# Designing a minibinder for a bacterial carrier domain

This site on a bacterial carrier domain-containing protein mixes greasy side chains with charges of both signs. A binder must cover the former while leaving the latter with suitable partners or access to water.

Target sequence: MNDEAILERLQEIMADVFDEDDLVVTRDTTAEDVEEWDSLSHIRLMVAIEREFNVKFTNAEIESLESVGDLVDKLKAKTS

Starting binder, 66 residues: SEEIIERLKDLIENGNLEEAKEVLRKFGEEYGIPPEIVAELLKEFDENPPEVVIRMLELFINGFLQ

Folding the sequences together gives this model.
């Protein structure tokens, strides 16, 4: 999948997890930009992504991810 | 931390959800986890398949105890 397709899939997952149907994200989007994105919903998000993309994240990876762009890059690496 | 995750996993996989919830409540009290966070985690037991709950707990507990 190319970067734009991954970003669109992430936007859909994040909209569902954060219960925000109109959510729009970019590579620069961080938890500070999204009110519902906190420590627990971050874990919910990561598990939802693991299941959608059939990948697994380590705790270190989860803690190091700062932006949606980091997620896109990590997913691209794990699914290629 | 491996001991509590393994215990929770065993309880959940065997359908002992109420006992698993109690283990999580005691863990939260012992480690001072905010009650609202524990309450949200407890809701996951009712809203998600066992494998999702186990994975969330694994990530939460390992991340918290590091």
């Amino acid at each position: 999948m190319n970067d734009e397709a991954i970003l669109e899939r992430l936007q859909e997952i994040m909209a569902d997890v954060f219960d925000e149907d109109d959510l729009v994200v970019t590579r620069d989007t961080t938890a500070e930009d999204v009110e519902e994105w906190d420590s627990l919903s971050h874990i919910r998000l990561m598990v939802a992504i693991e299941r959608e993309f059939n990948v697994k994240f380590t705790n270190a990876e989860i803690e190091s991810l700062e932006s949606v762009g980091d997620l896109v890059d990590k997913l691209k690496a794990k699914t290629s | 931390s491996e001991e509590i995750i393994e215990r929770l996993k065993d309880l959940i996989e065997n359908g002992n959800l109420e006992e698993a919830k109690e283990v999580l409540r005691k863990f939260g009290e012992e480690y001072g986890i905010p009650p609202e966070i524990v309450a949200e985690l407890l809701k996951e037991f009712d809203e998600n398949p066992p494998e999702v709950v186990i994975r969330m707990l694994e990530l939460f507990i390992n991340g918290f105890l590091q």

All structures and effects on binding here come from a prediction model, not from measurement. Each mutant is compared with the parent, the best design so far, which stays unless replaced. Residues belong to the binder unless marked as the target's.

## E51A + L59Y

Q: E51 forms a salt bridge with target R51, and L59 lies against target I43 and I62. What do alanine and tyrosine do?

A: Computed binding goes down sharply. Y59 keeps leucine's contacts, but A51 only grazes target R51, and Q66 loses its hydrogen bond to target E63. Lost charge pairing or added bulk could be responsible.

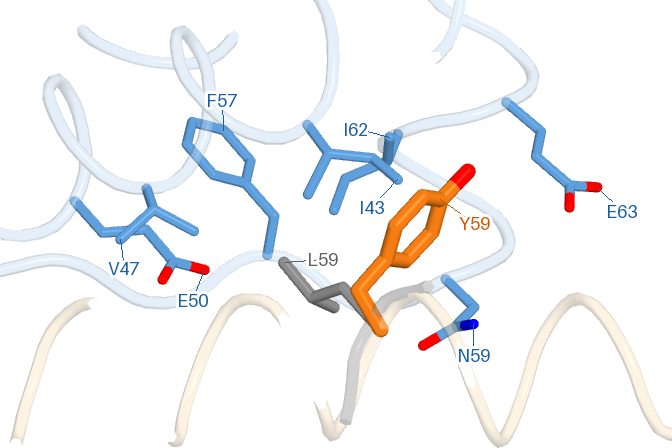
L59Y near target I43, N59 and I62, with the old side chain gray, the new one orange and target residues blue. Dashes in these pictures mark polar contacts in a single prediction; the discussion ignores those that don't recur across predictions.

## E44N + L59V

Q: E44 pairs with target R44, while L59 covers target I43 and I62. How do a neutral amide and a shorter branch fare?

A: The mutant ranks lower. V59 still reaches both isoleucines, but N44 hardly meets the arginine, and Q66's hydrogen bond disappears. The missing salt bridge is a plausible cause, though valine may contribute.

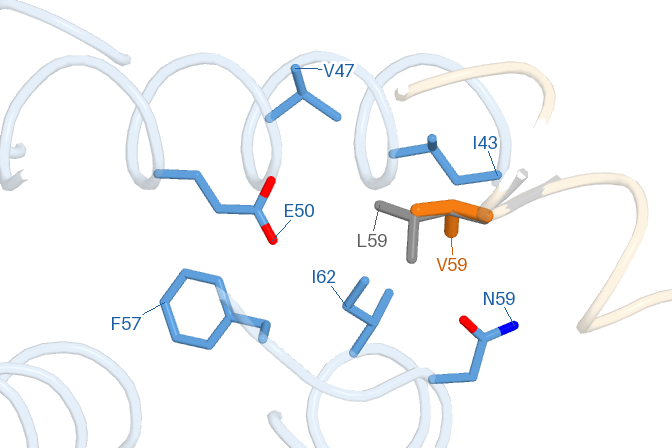
L59V near target I43 and I62.

## E40K + N62P

Q: E40 rests against target L40, and N62 brushes target N59. What follows from lysine and proline?

A: The pair is predicted to be damaging. K40 gains a salt bridge to target D38, yet L41, F60 and Q66 lose their contacts. Proline, lacking a backbone NH, may distort helix 4.

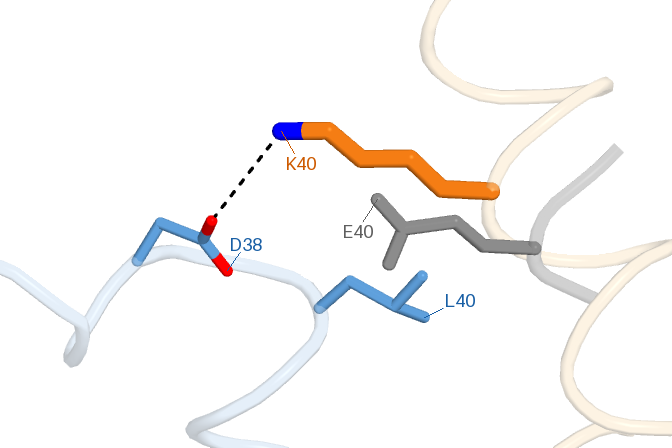
E40K beside target D38 and L40.

## I33V

Q: I33 sits in a loop with no steady target contact. Does removing one carbon matter?

A: Computed binding goes up, and this mutant becomes the parent. V33 also stays clear of the target, so contacts do not explain the gain.

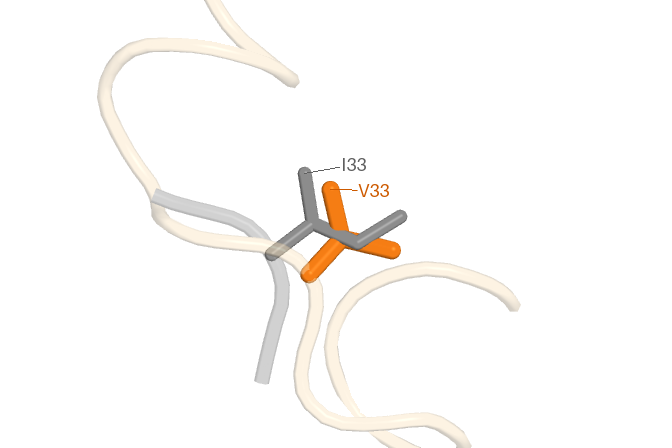
I33V, with no target residue close enough to draw.

## G63M

Q: G63, in helix 4, only skims target N59 and E63. What happens with methionine?

A: It ranks lower, although M63 reaches target I43 and I62, and E40 gains a salt bridge to target R44. Accommodating a large side chain may cost more than these contacts return.

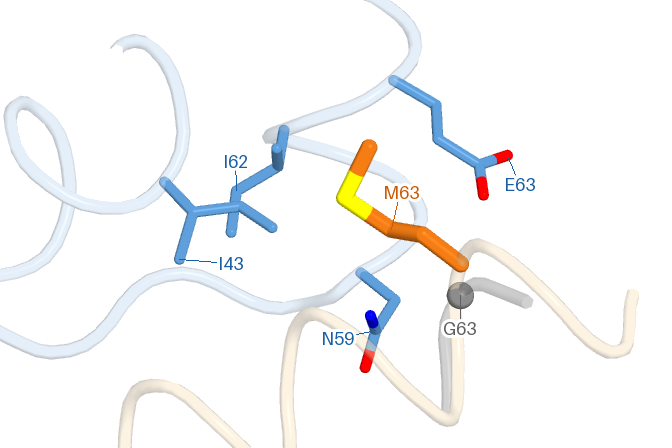
G63M near target I43, N59, I62 and E63.

## M56D + G63R

Q: M56 lies across target I43, R44 and V47, while G63 scarcely meets the target. What if both become charged?

A: Computed binding falls steeply, and the model cannot place the binder reliably. Aspartate would be costly to bury against hydrophobic residues, and arginine may crowd position 63.

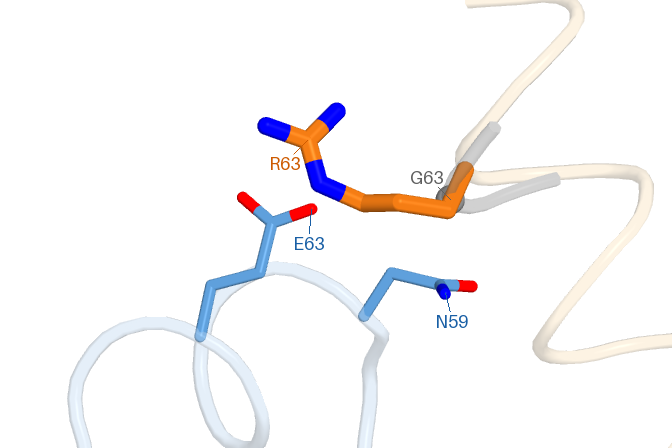
G63R overlaid on the parent's pose, near target N59 and E63.

## L41R + F60I

Q: L41 touches target L40, and F60 touches target I43. How do arginine and isoleucine compare?

A: They are predicted to be very damaging, leaving the binding arrangement uncertain. A charge beside target L40, the loss of the aromatic ring, or both may weaken hydrophobic packing.

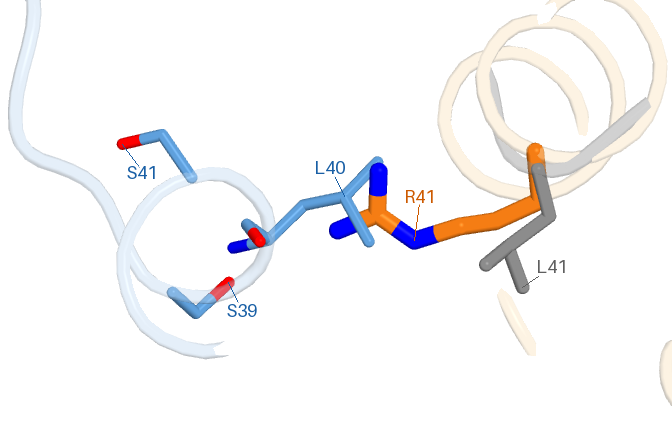
L41R overlaid on the parent's pose, near target S39, L40 and S41.

## E44D + M56Y

Q: E44 lies along target R44 and pairs with its charge, while M56 covers target I43, R44 and V47. What about a shorter acid and an aromatic ring?

A: The combination is predicted to be advantageous and becomes the parent. D44 keeps the salt bridge, Y56 covers the same residues, and E40 adds a salt bridge and a backbone hydrogen bond with target R44. The ring may fit this patch better, but neither mutation is tested alone.

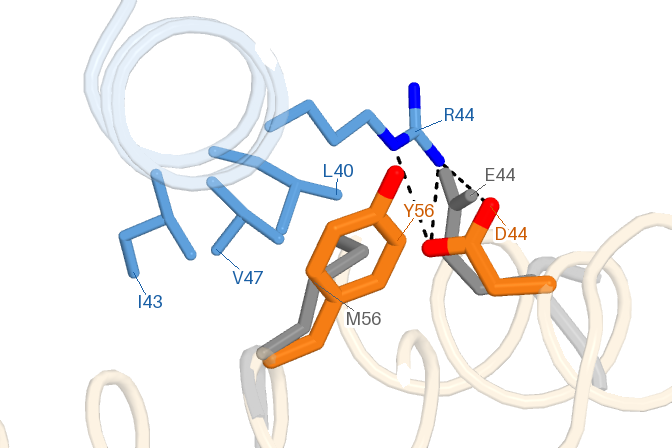
M56Y and E44D with target L40, I43, R44 and V47.

## L57A + Q66N

Q: L57 has no steady target contact, and the terminal Q66 now only brushes target N59 and E63. What does shortening both do?

A: The mutant ranks far lower. Neither position changes its contacts. N62 gains a hydrogen bond to target N59 and R55 meets target K56, but backbone hydrogen bonds from E40 to target R44 and from L59 to target N59 vanish. L57 may support the binder's own fold.

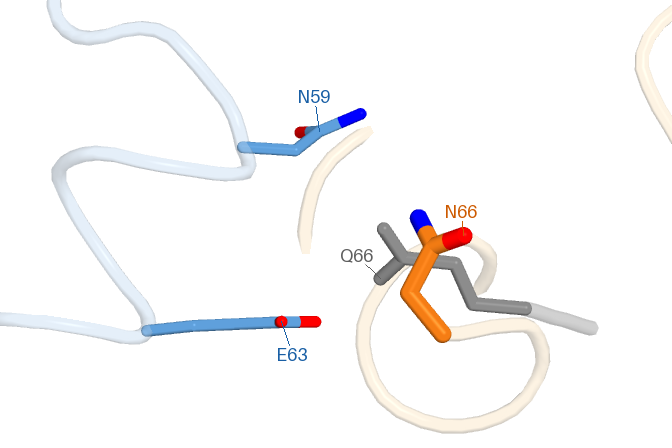
Q66N near target N59 and E63.

## G63Y

Q: G63 passes lightly by target N59 and E63. How does tyrosine fare here?

A: Computed binding goes down a long way. Y63 finds no lasting target contact. As with methionine, bulk seems unwelcome here, though the contacts do not show why.

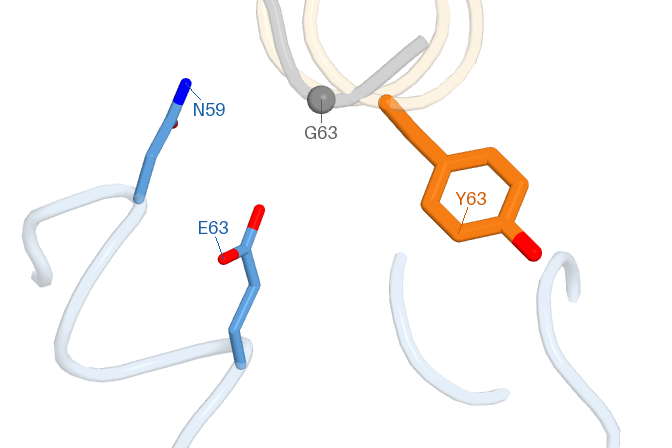
G63Y near target N59 and E63.

## F45V + E51D

Q: F45 makes no steady target contact, and E51 pairs with target R51. What if both shrink?

A: The pair is predicted to be tolerated, ranking about level, and the parent stays. D51 preserves the salt bridge, though E40 loses its backbone hydrogen bond to target R44. Charge may matter more than length at position 51.

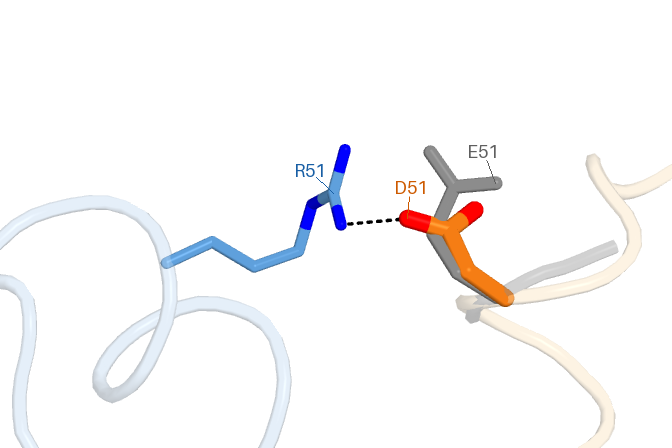
E51D beside target R51.

## L59R + F60L

Q: L59 contacts target I43 and I62, and F60 also leans on target I43. What do arginine and leucine bring?

A: A much lower rank, with no dependable model of the complex. Arginine probably suits these isoleucines poorly, and leucine may cover less than phenylalanine does.

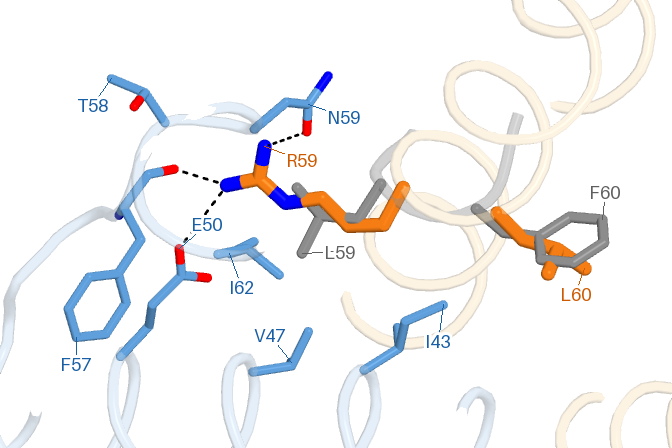
L59R and F60L near target I43, V47, N59 and I62.

## G63M with Y56 and D44 present

Q: G63 still only grazes target N59 and E63. How does methionine behave in this parent?

A: It is again predicted to be damaging. M63 touches target I43 but this time not target I62. The repeat strengthens the inference that a small residue suits this position.

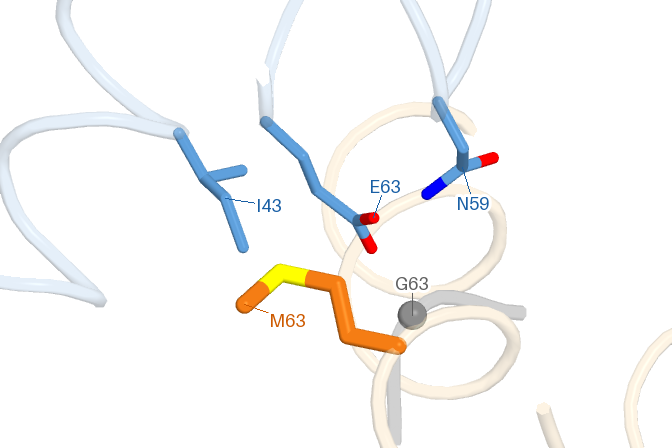
G63M near target I43, N59 and E63.

## K9R

Q: K9, in helix 1, has no steady contact with the target. What does arginine change?

A: Computed binding is essentially unchanged, and the parent is kept. R9 likewise stays off the interface and retains the positive charge, which probably explains the indifference.

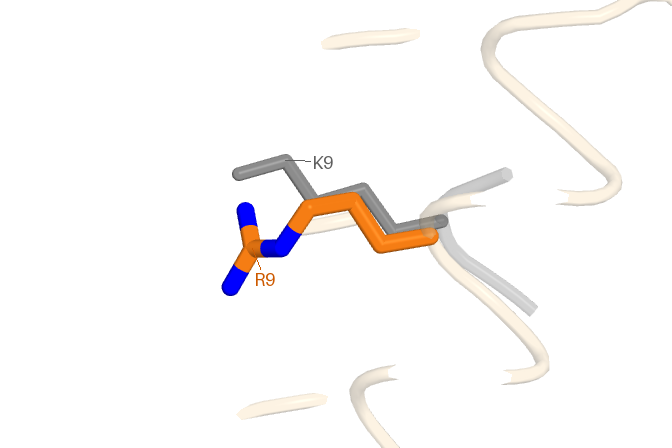
K9R, with no target residue close enough to draw.

## V52Y + N62Q

Q: V52 rests against target R51, and N62 just reaches target N59. What comes of enlarging both?

A: The mutant ranks much lower. Yet Y52 adds contact with target V47 and hydrogen bonds to target R51, Q62 hydrogen bonds to target N59, and I37 meets target L40. These gains leave the decline unexplained.

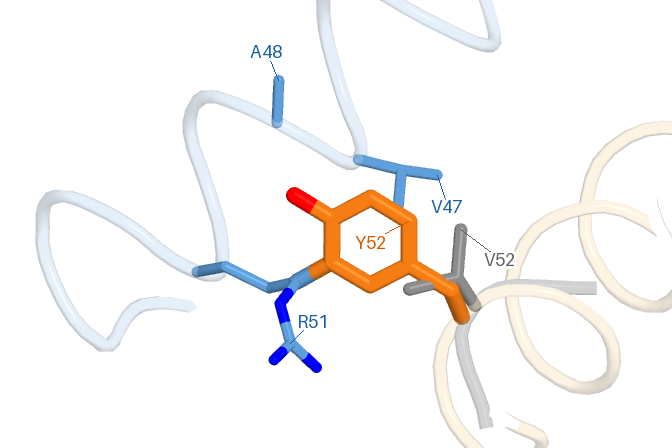
V52Y near target V47, A48 and R51.

## F60D

Q: F60 sets its ring against target I43. What does aspartate do there?

A: Computed binding drops heavily, and the binder's placement becomes unreliable. This single mutation suggests that position 60 needs a hydrophobic side chain, since a carboxylate would shed water without gaining a partner in isoleucine.

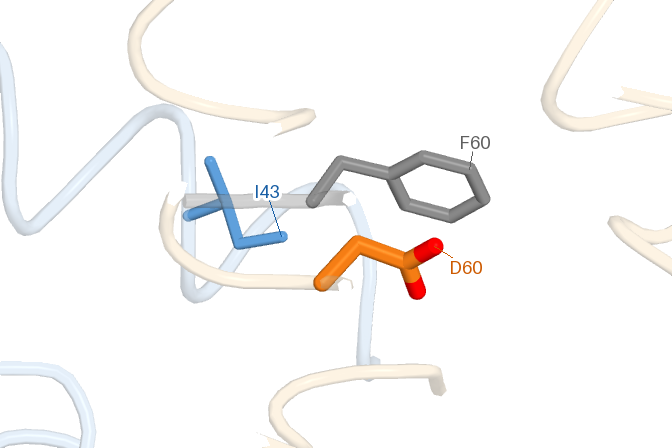
F60D overlaid on the parent's pose, beside target I43.

## A39E

Q: A39, in helix 3, makes no lasting target contact. What is the effect of glutamate?

A: It ranks lower. E39 does not engage the target either, so the interface offers no explanation. Repulsion within this already acidic helix is one possibility.

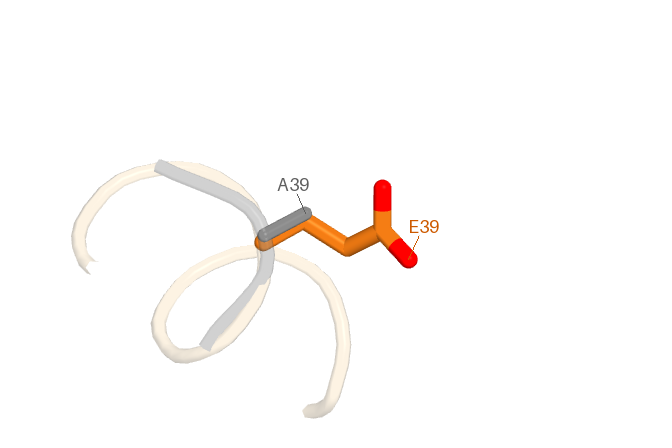
A39E, with no target residue close enough to draw.

## E51R + Y56G

Q: E51 pairs with target R51, and Y56 spans target I43, R44 and V47. What follows a charge reversal and the removal of the ring?

A: The pair is predicted to be severely damaging. The new arginine sits near the like charge of target R51, while G56 hardly reaches target I43 and V47. Repulsion and lost packing could both contribute.

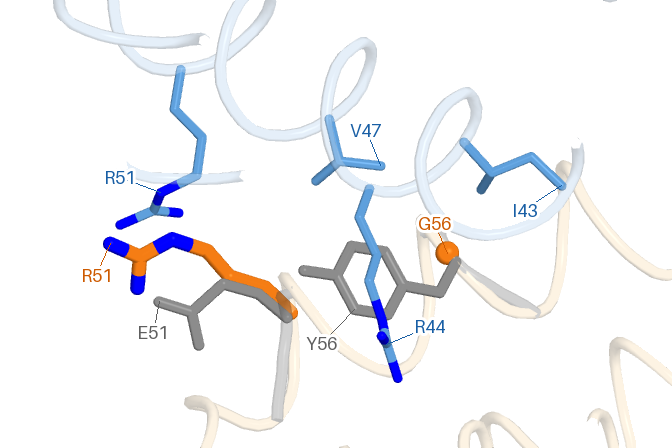
Y56G and E51R with target I43, R44, V47 and R51.

## What this target wants

The best design carries I33V + E44D + M56Y and ranks higher than the start, with a confidently predicted interface.

Final binder: SEEIIERLKDLIENGNLEEAKEVLRKFGEEYGVPPEIVAELLKDFDENPPEVVIRYLELFINGFLQ

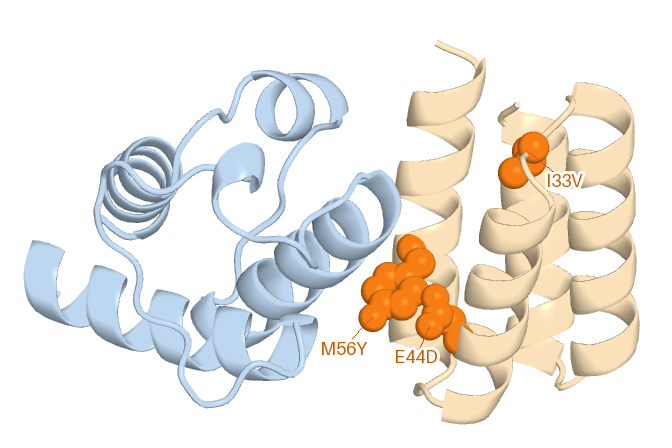
The final complex, with the target pale blue, the binder pale orange and mutated side chains as orange spheres.

The predictions favor a hydrophobic center. Y56, L59 and F60 surround target I43, with Y56 extending to target V47 and L59 to target I62. L41 covers target L40, and L59 makes a backbone hydrogen bond with target N59.

Around this center, they favor complementary charges: E40 and D44 for target R44, and an acid at position 51 for target R51, with a compact V52 alongside. R55, never mutated, pairs with target E50 and hydrogen bonds to the backbone of target F57.

The predictions argue against charges at 41, 56, 59 or 60, bulk at 63, and neutralizing or reversing the interface acids, although much of that evidence comes from paired mutations. They also favor V33 and A39 away from the interface, and show that extra contacts alone do not ensure a higher rank.